Interviewer: How does the starting antibody Fv sit on its target, the large ribosomal subunit protein mL67 (mhr1) of Schizosaccharomyces pombe?

Target: MLEKNKYLYIFRHIQTNQVLLSQGNVLKKTALFQLPYPLQKPVAPNGMRPAKLRKDHWVPLLKVEFPNESMFQSVFMQLLNYRKYRSVQPLTSDLLKLPIPVRRRKIMRQEVPNTIADLADILNKEKFPENSVRLQLSDKSDSEYADWPPSVQIDSEEIKLSRGFREKTTVDEAR

Starting design: VH: QVTLKESGPTLVKPTQTLTLTCTFSGFSLSTYGVGVAWIRQPPGKALEWLAHIDWDDDKRYYPALKNRLTITKDTSKNQVVLTMTNMDPVDTATYYCARIRYFDSSGYFDYWGQGTLVTVSS VL: EIVLTQSPDFQSVTPKEKVTITCRASQSIGSYIHWYQQKPDQYPKLLIKYASQSFSGVPSRFSGSGSGTDFTLTINSLEAEDAATYYCQQYDSLPLTFGQGTKVEIK

Designer: The prediction cannot place it reliably. Every structure is computed, and every outcome reflects a predicted interface score rather than a measurement. Numbering runs sequentially along each chain.

Interviewer: What does the first step, heavy-chain T31K+F103Y, do?

Designer: Neither old residue has dependable contacts. Predicted affinity rises sharply, making this the incumbent, the design that subsequent edits build on. In CDR-H1, K31 forms salt bridges with target D139 and D142. In CDR-H3, Y103 hydrogen-bonds to target R86 and D118 and rests against N114, A117 and D118. Either edit could help settle the pose.

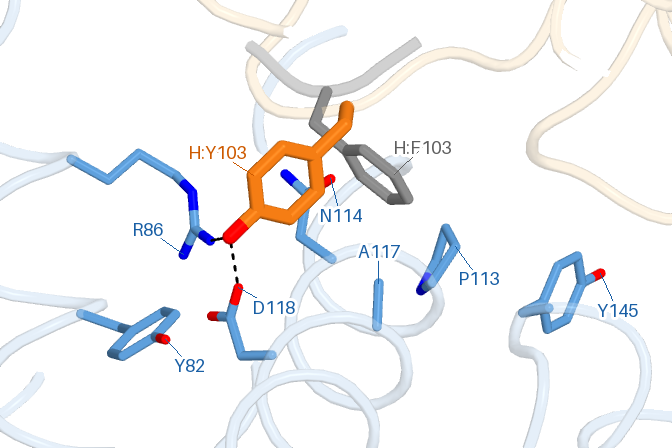
Heavy-chain F103Y, old side chain gray and new orange, with target residues including R86, N114, A117 and D118 in blue. Only one of the repeated predictions is pictured each time, with dashes for its possible hydrogen bonds; the description keeps to bonds found in a majority of the models.

Interviewer: And heavy-chain K31T+D56N?

Designer: K31 holds those salt bridges, while D56 in CDR-H2 grazes target K106 and R109. The pair is predicted to bind far better and is carried forward. The restored T31 touches and hydrogen-bonds to target E144; N56 makes no lasting contact. The pose shifts, and heavy-chain R99 pairs with target D147. The lysine's bridges seem dispensable, though neither edit can take sole credit.

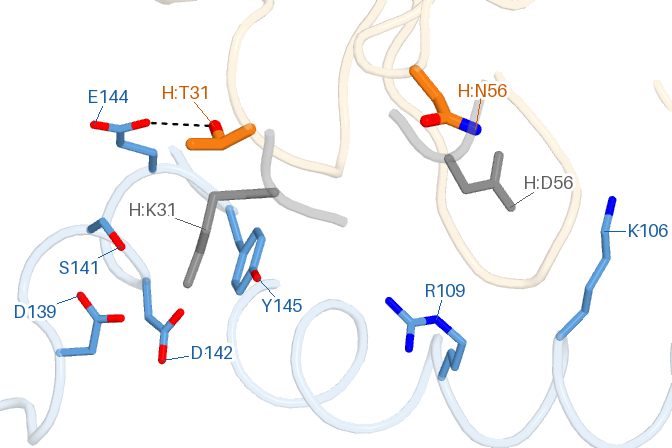
Heavy-chain K31T+D56N, with target residues including K106, R109, D139, D142 and E144.

Interviewer: What about light-chain S31F+L94K?

Designer: S31 in CDR-L1 hydrogen-bonds to target Q89, and the backbone of L94 in CDR-L3 to target D94. Predicted affinity falls, so the incumbent stays. F31 lies against target Y85 and Q89 without the hydrogen bond, while K94 keeps the backbone bond. Losing the hydroxyl may matter, but heavy-chain contacts also rearrange.

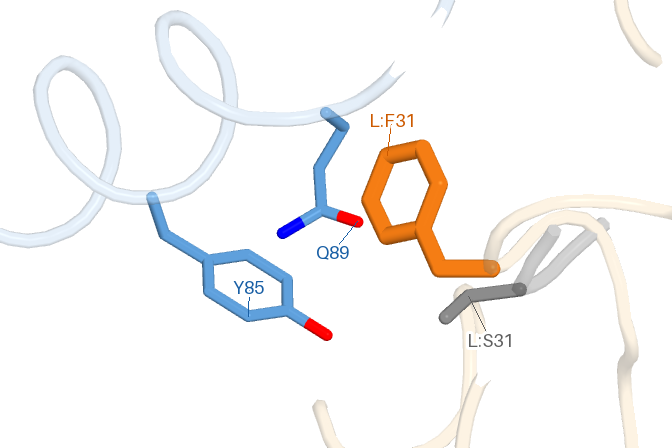
Light-chain S31F beside target Y85 and Q89.

Interviewer: How does heavy-chain N56D+I100V fare?

Designer: Neither N56 nor I100, in CDR-H3, consistently touches the target. Predicted binding is essentially unchanged, and the edits are dropped. The replacements make no steady contact either, which may explain the indifference.

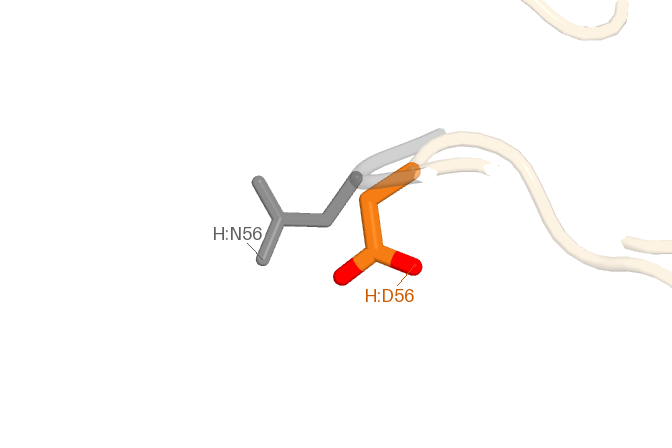
Heavy-chain N56D, with no target residue close enough to draw.

Interviewer: What happens with heavy-chain S105T + light-chain S56L?

Designer: S105 in CDR-H3 touches target L95 and hydrogen-bonds to Q110 through both side chain and backbone. S56 in CDR-L2 brushes target N124. This step is inferior by the score and is set aside. T105 rests against target L95 and Q110 without either bond, and L56 against N124. Packing may be a poor substitute for those bonds, though the edits are not separated.

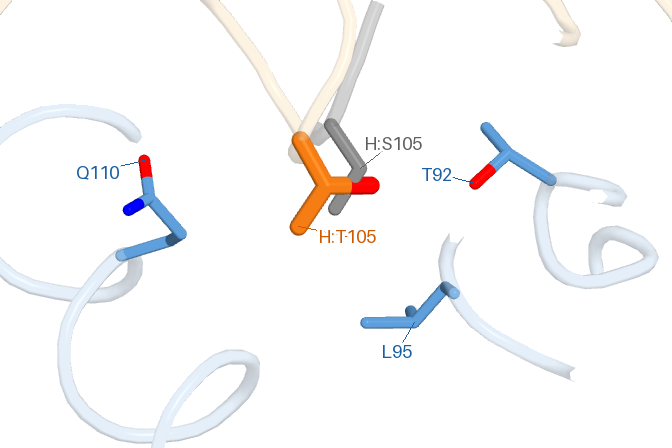
Heavy-chain S105T with target T92, L95 and Q110.

Interviewer: And heavy-chain N56D + light-chain F55Y?

Designer: Neither N56 nor F55, in CDR-L2, has a stable target partner. The pair is predicted to strengthen binding slightly and becomes the incumbent. The new residues also lack partners, but neighbouring light-chain S56 gains a hydrogen bond to the backbone of target N124, so the benefit may be indirect.

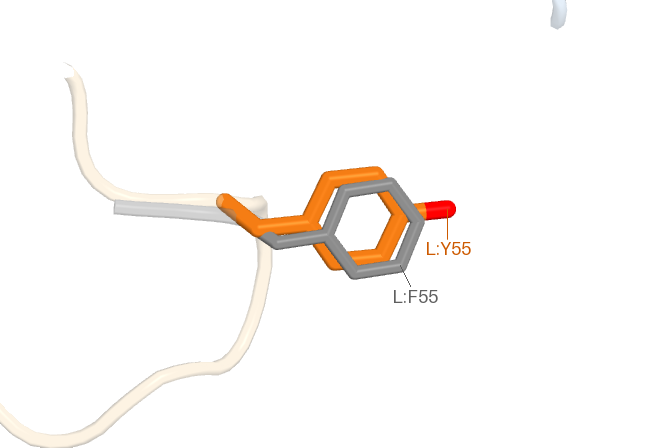
Light-chain F55Y, with no target residue within drawing range.

Interviewer: What comes of heavy-chain R101L + light-chain S93A?

Designer: R101 in CDR-H3 forms a salt bridge with target D147 and hydrogen-bonds to the backbone of Y145. Light-chain S93, in CDR-L3, only skims target S93 and D94. Predicted affinity falls steeply, and the incumbent stands. The antibody can no longer be placed with confidence. Leucine cannot supply arginine's polar contacts, making R101L the likelier cause.

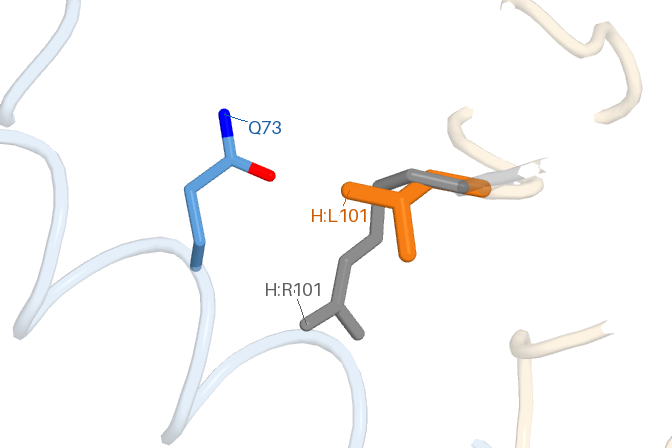
Heavy-chain R101L near target Q73, with the old binder laid onto the new pose.

Interviewer: What about heavy-chain D54Y + light-chain Y55F?

Designer: Neither D54, in CDR-H2, nor Y55 steadily engages the target. The variant is predicted to bind slightly worse and is not kept. The replacements are similarly unengaged, while heavy-chain Y102 and D104 gain hydrogen bonds to target Q110. The contacts do not explain the decline.

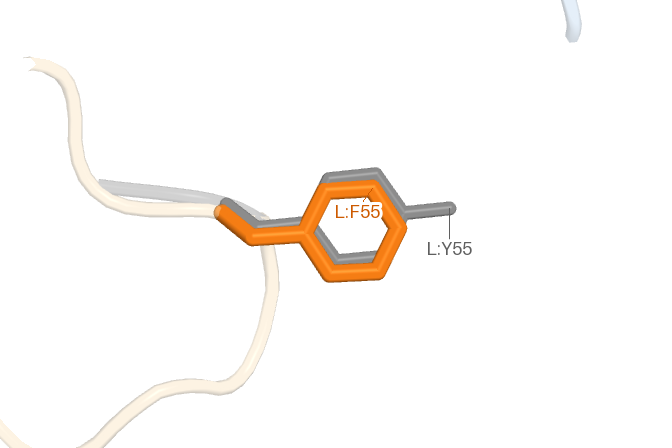
Light-chain Y55F, with no target residue near enough to show.

Interviewer: And heavy-chain Y102F + light-chain Y55F?

Designer: In the incumbent, neither tyrosine keeps a target contact. These edits are predicted to weaken binding and are discarded. Neither phenylalanine gains a partner, and light-chain S56 loses its bond to target N124. That may contribute, but an effect of Y102F on CDR-H3 remains possible.

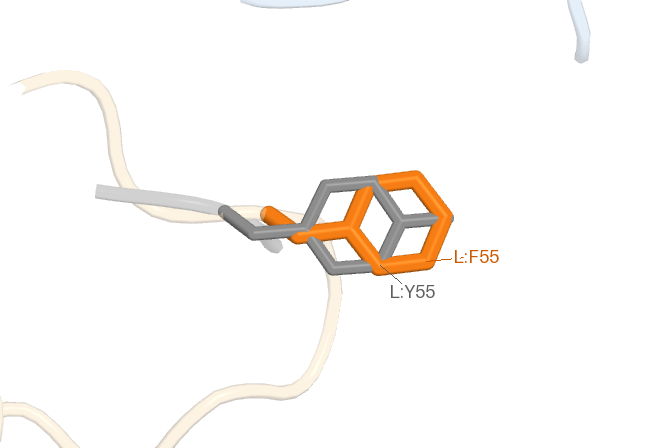
Light-chain Y55F, with no target residue in drawing range.

Interviewer: How about heavy-chain S105A + light-chain Y55F?

Designer: S105 hydrogen-bonds to target Q110; Y55 has no regular partner. The result is far inferior by the score, so the incumbent remains. A105 touches target L95 and keeps only the backbone bond to Q110, while F55 stays unengaged. Light-chain links to target Y85, D121 and K125 disappear. The serine hydroxyl plausibly matters, and threonine may have failed to position its own, but neither step isolates it.

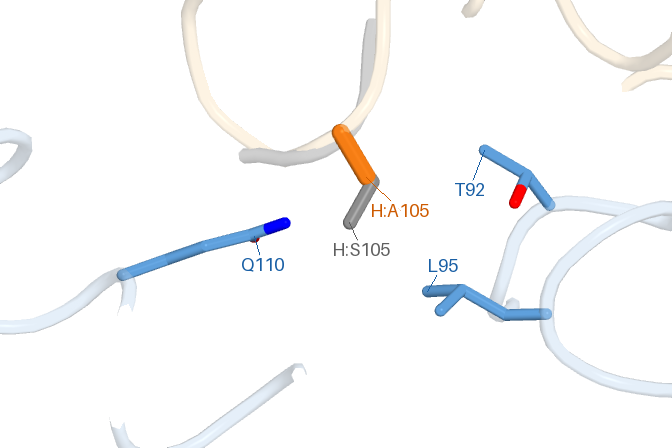
Heavy-chain S105A with target T92, L95 and Q110.

Interviewer: What does heavy-chain S106G + light-chain Y55F do?

Designer: Neither old residue has a persistent contact. The design is predicted to bind much worse and is dropped. G106 grazes target T92, and F55 still has no partner. The pose shifts, breaking the salt bridge between heavy-chain R101 and target D147 and bringing heavy-chain R60 near the similarly charged target K106. Glycine may loosen CDR-H3, although Y55F could contribute.

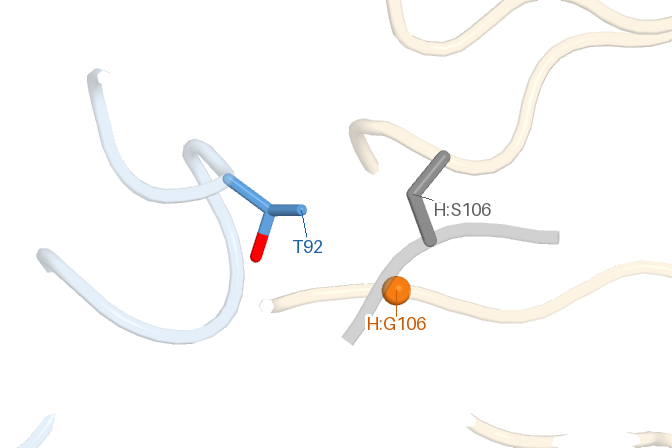
Heavy-chain S106G beside target T92.

Interviewer: And heavy-chain S30N + light-chain S31Y+Q53R?

Designer: S30 in CDR-H1 has no steady contact, S31 hydrogen-bonds to target Y85 and Q89, and Q53 in CDR-L2 brushes target Y82, Y85 and K125. Predicted affinity rises, giving a new incumbent. N30 remains unengaged, and Y31 lies against target Y85 and Q89. R53 rests on target Y82 and forms a salt bridge with D118, despite the nearby positive R86. Fuller coverage of this aromatic patch may help, but phenylalanine at light-chain 31 packed similarly in an inferior design, so a ring there is no guarantee.

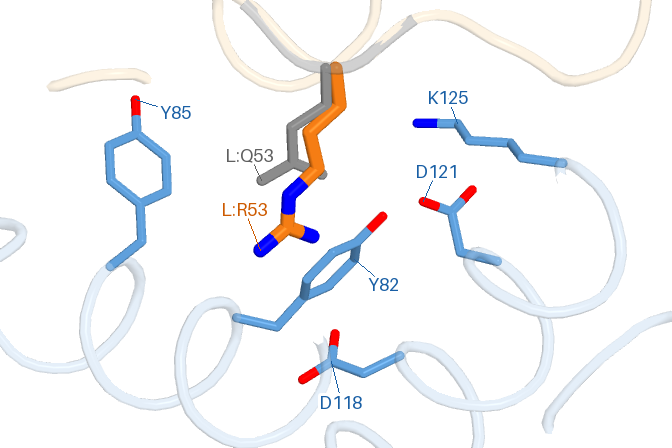
Light-chain Q53R with target Y82, Y85, D118, D121 and K125.

Interviewer: What about light-chain S56Q alone?

Designer: S56 hydrogen-bonds to the backbone of target N124. The score hardly moves, and serine stays. Q56 leans against N124 instead, suggesting that this bond is replaceable.

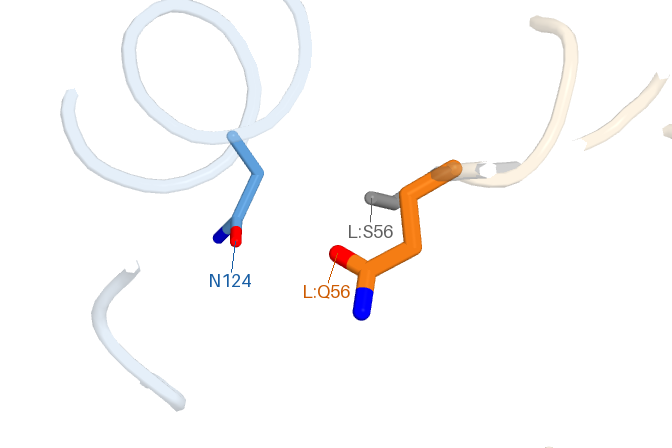
Light-chain S56Q beside target N124.

Interviewer: And light-chain R53I?

Designer: R53 touches target Y82 and pairs with D118, close to R86. Predicted affinity is about level, so arginine is retained. I53 nestles against target Y82 and Y85. Extra packing and relief from charge repulsion may offset the lost salt bridge.

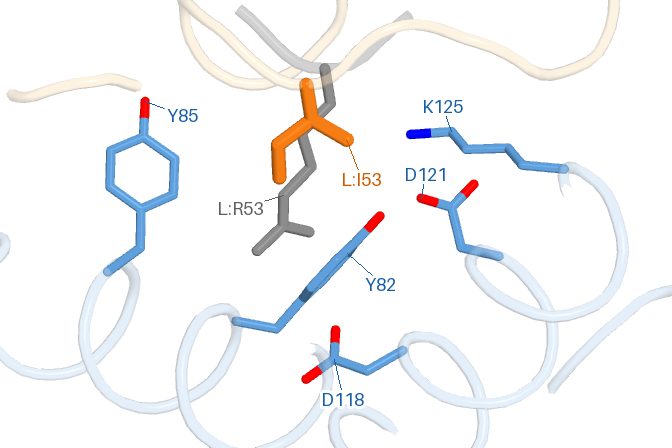
Light-chain R53I with target Y82, Y85, D118, D121 and K125.

Interviewer: Which design is best overall?

Designer: The one carrying heavy-chain S30N+F103Y and light-chain S31Y+Q53R+F55Y. It has a confidently modelled interface and is predicted to bind far better than the start.

Final design: VH: QVTLKESGPTLVKPTQTLTLTCTFSGFSLNTYGVGVAWIRQPPGKALEWLAHIDWDDDKRYYPALKNRLTITKDTSKNQVVLTMTNMDPVDTATYYCARIRYYDSSGYFDYWGQGTLVTVSS VL: EIVLTQSPDFQSVTPKEKVTITCRASQSIGYYIHWYQQKPDQYPKLLIKYASRSYSGVPSRFSGSGSGTDFTLTINSLEAEDAATYYCQQYDSLPLTFGQGTKVEIK

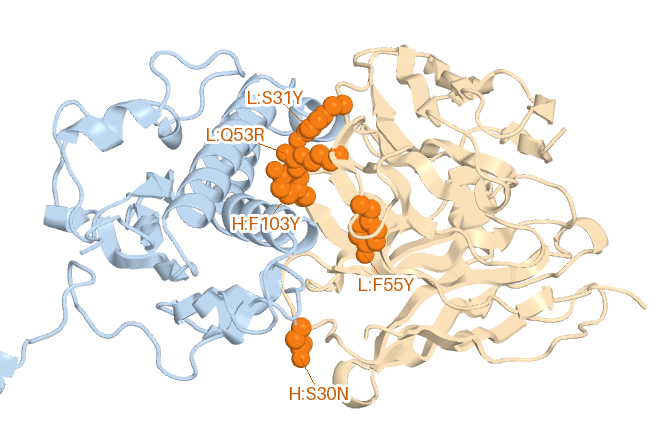
The whole final complex, target pale blue and binder pale orange, with side chains that differ from the start as orange spheres.

Interviewer: What does this target want from a binder?

Designer: The predictions favor a heavy-chain CDR-H3 with well-placed polar groups: arginines at 99 and 101 for target D147, tyrosine at 103 to pack and hydrogen-bond at R86 and D118, and serine at 105 for Q110.

On the light-chain side, they favor tyrosines at 31 and 32 against target Y85 and Q89 through T92, lysine at 49 for target D121, and aspartate at 92 for target S93. Position 53 accepts arginine or isoleucine against target Y82, and 56 accepts serine or glutamine.

They argue against leucine at heavy-chain 101, threonine or alanine at 105, glycine at 106, and phenylalanine at light-chain 55. Each of those edits came with another, so the individual blame is an inference.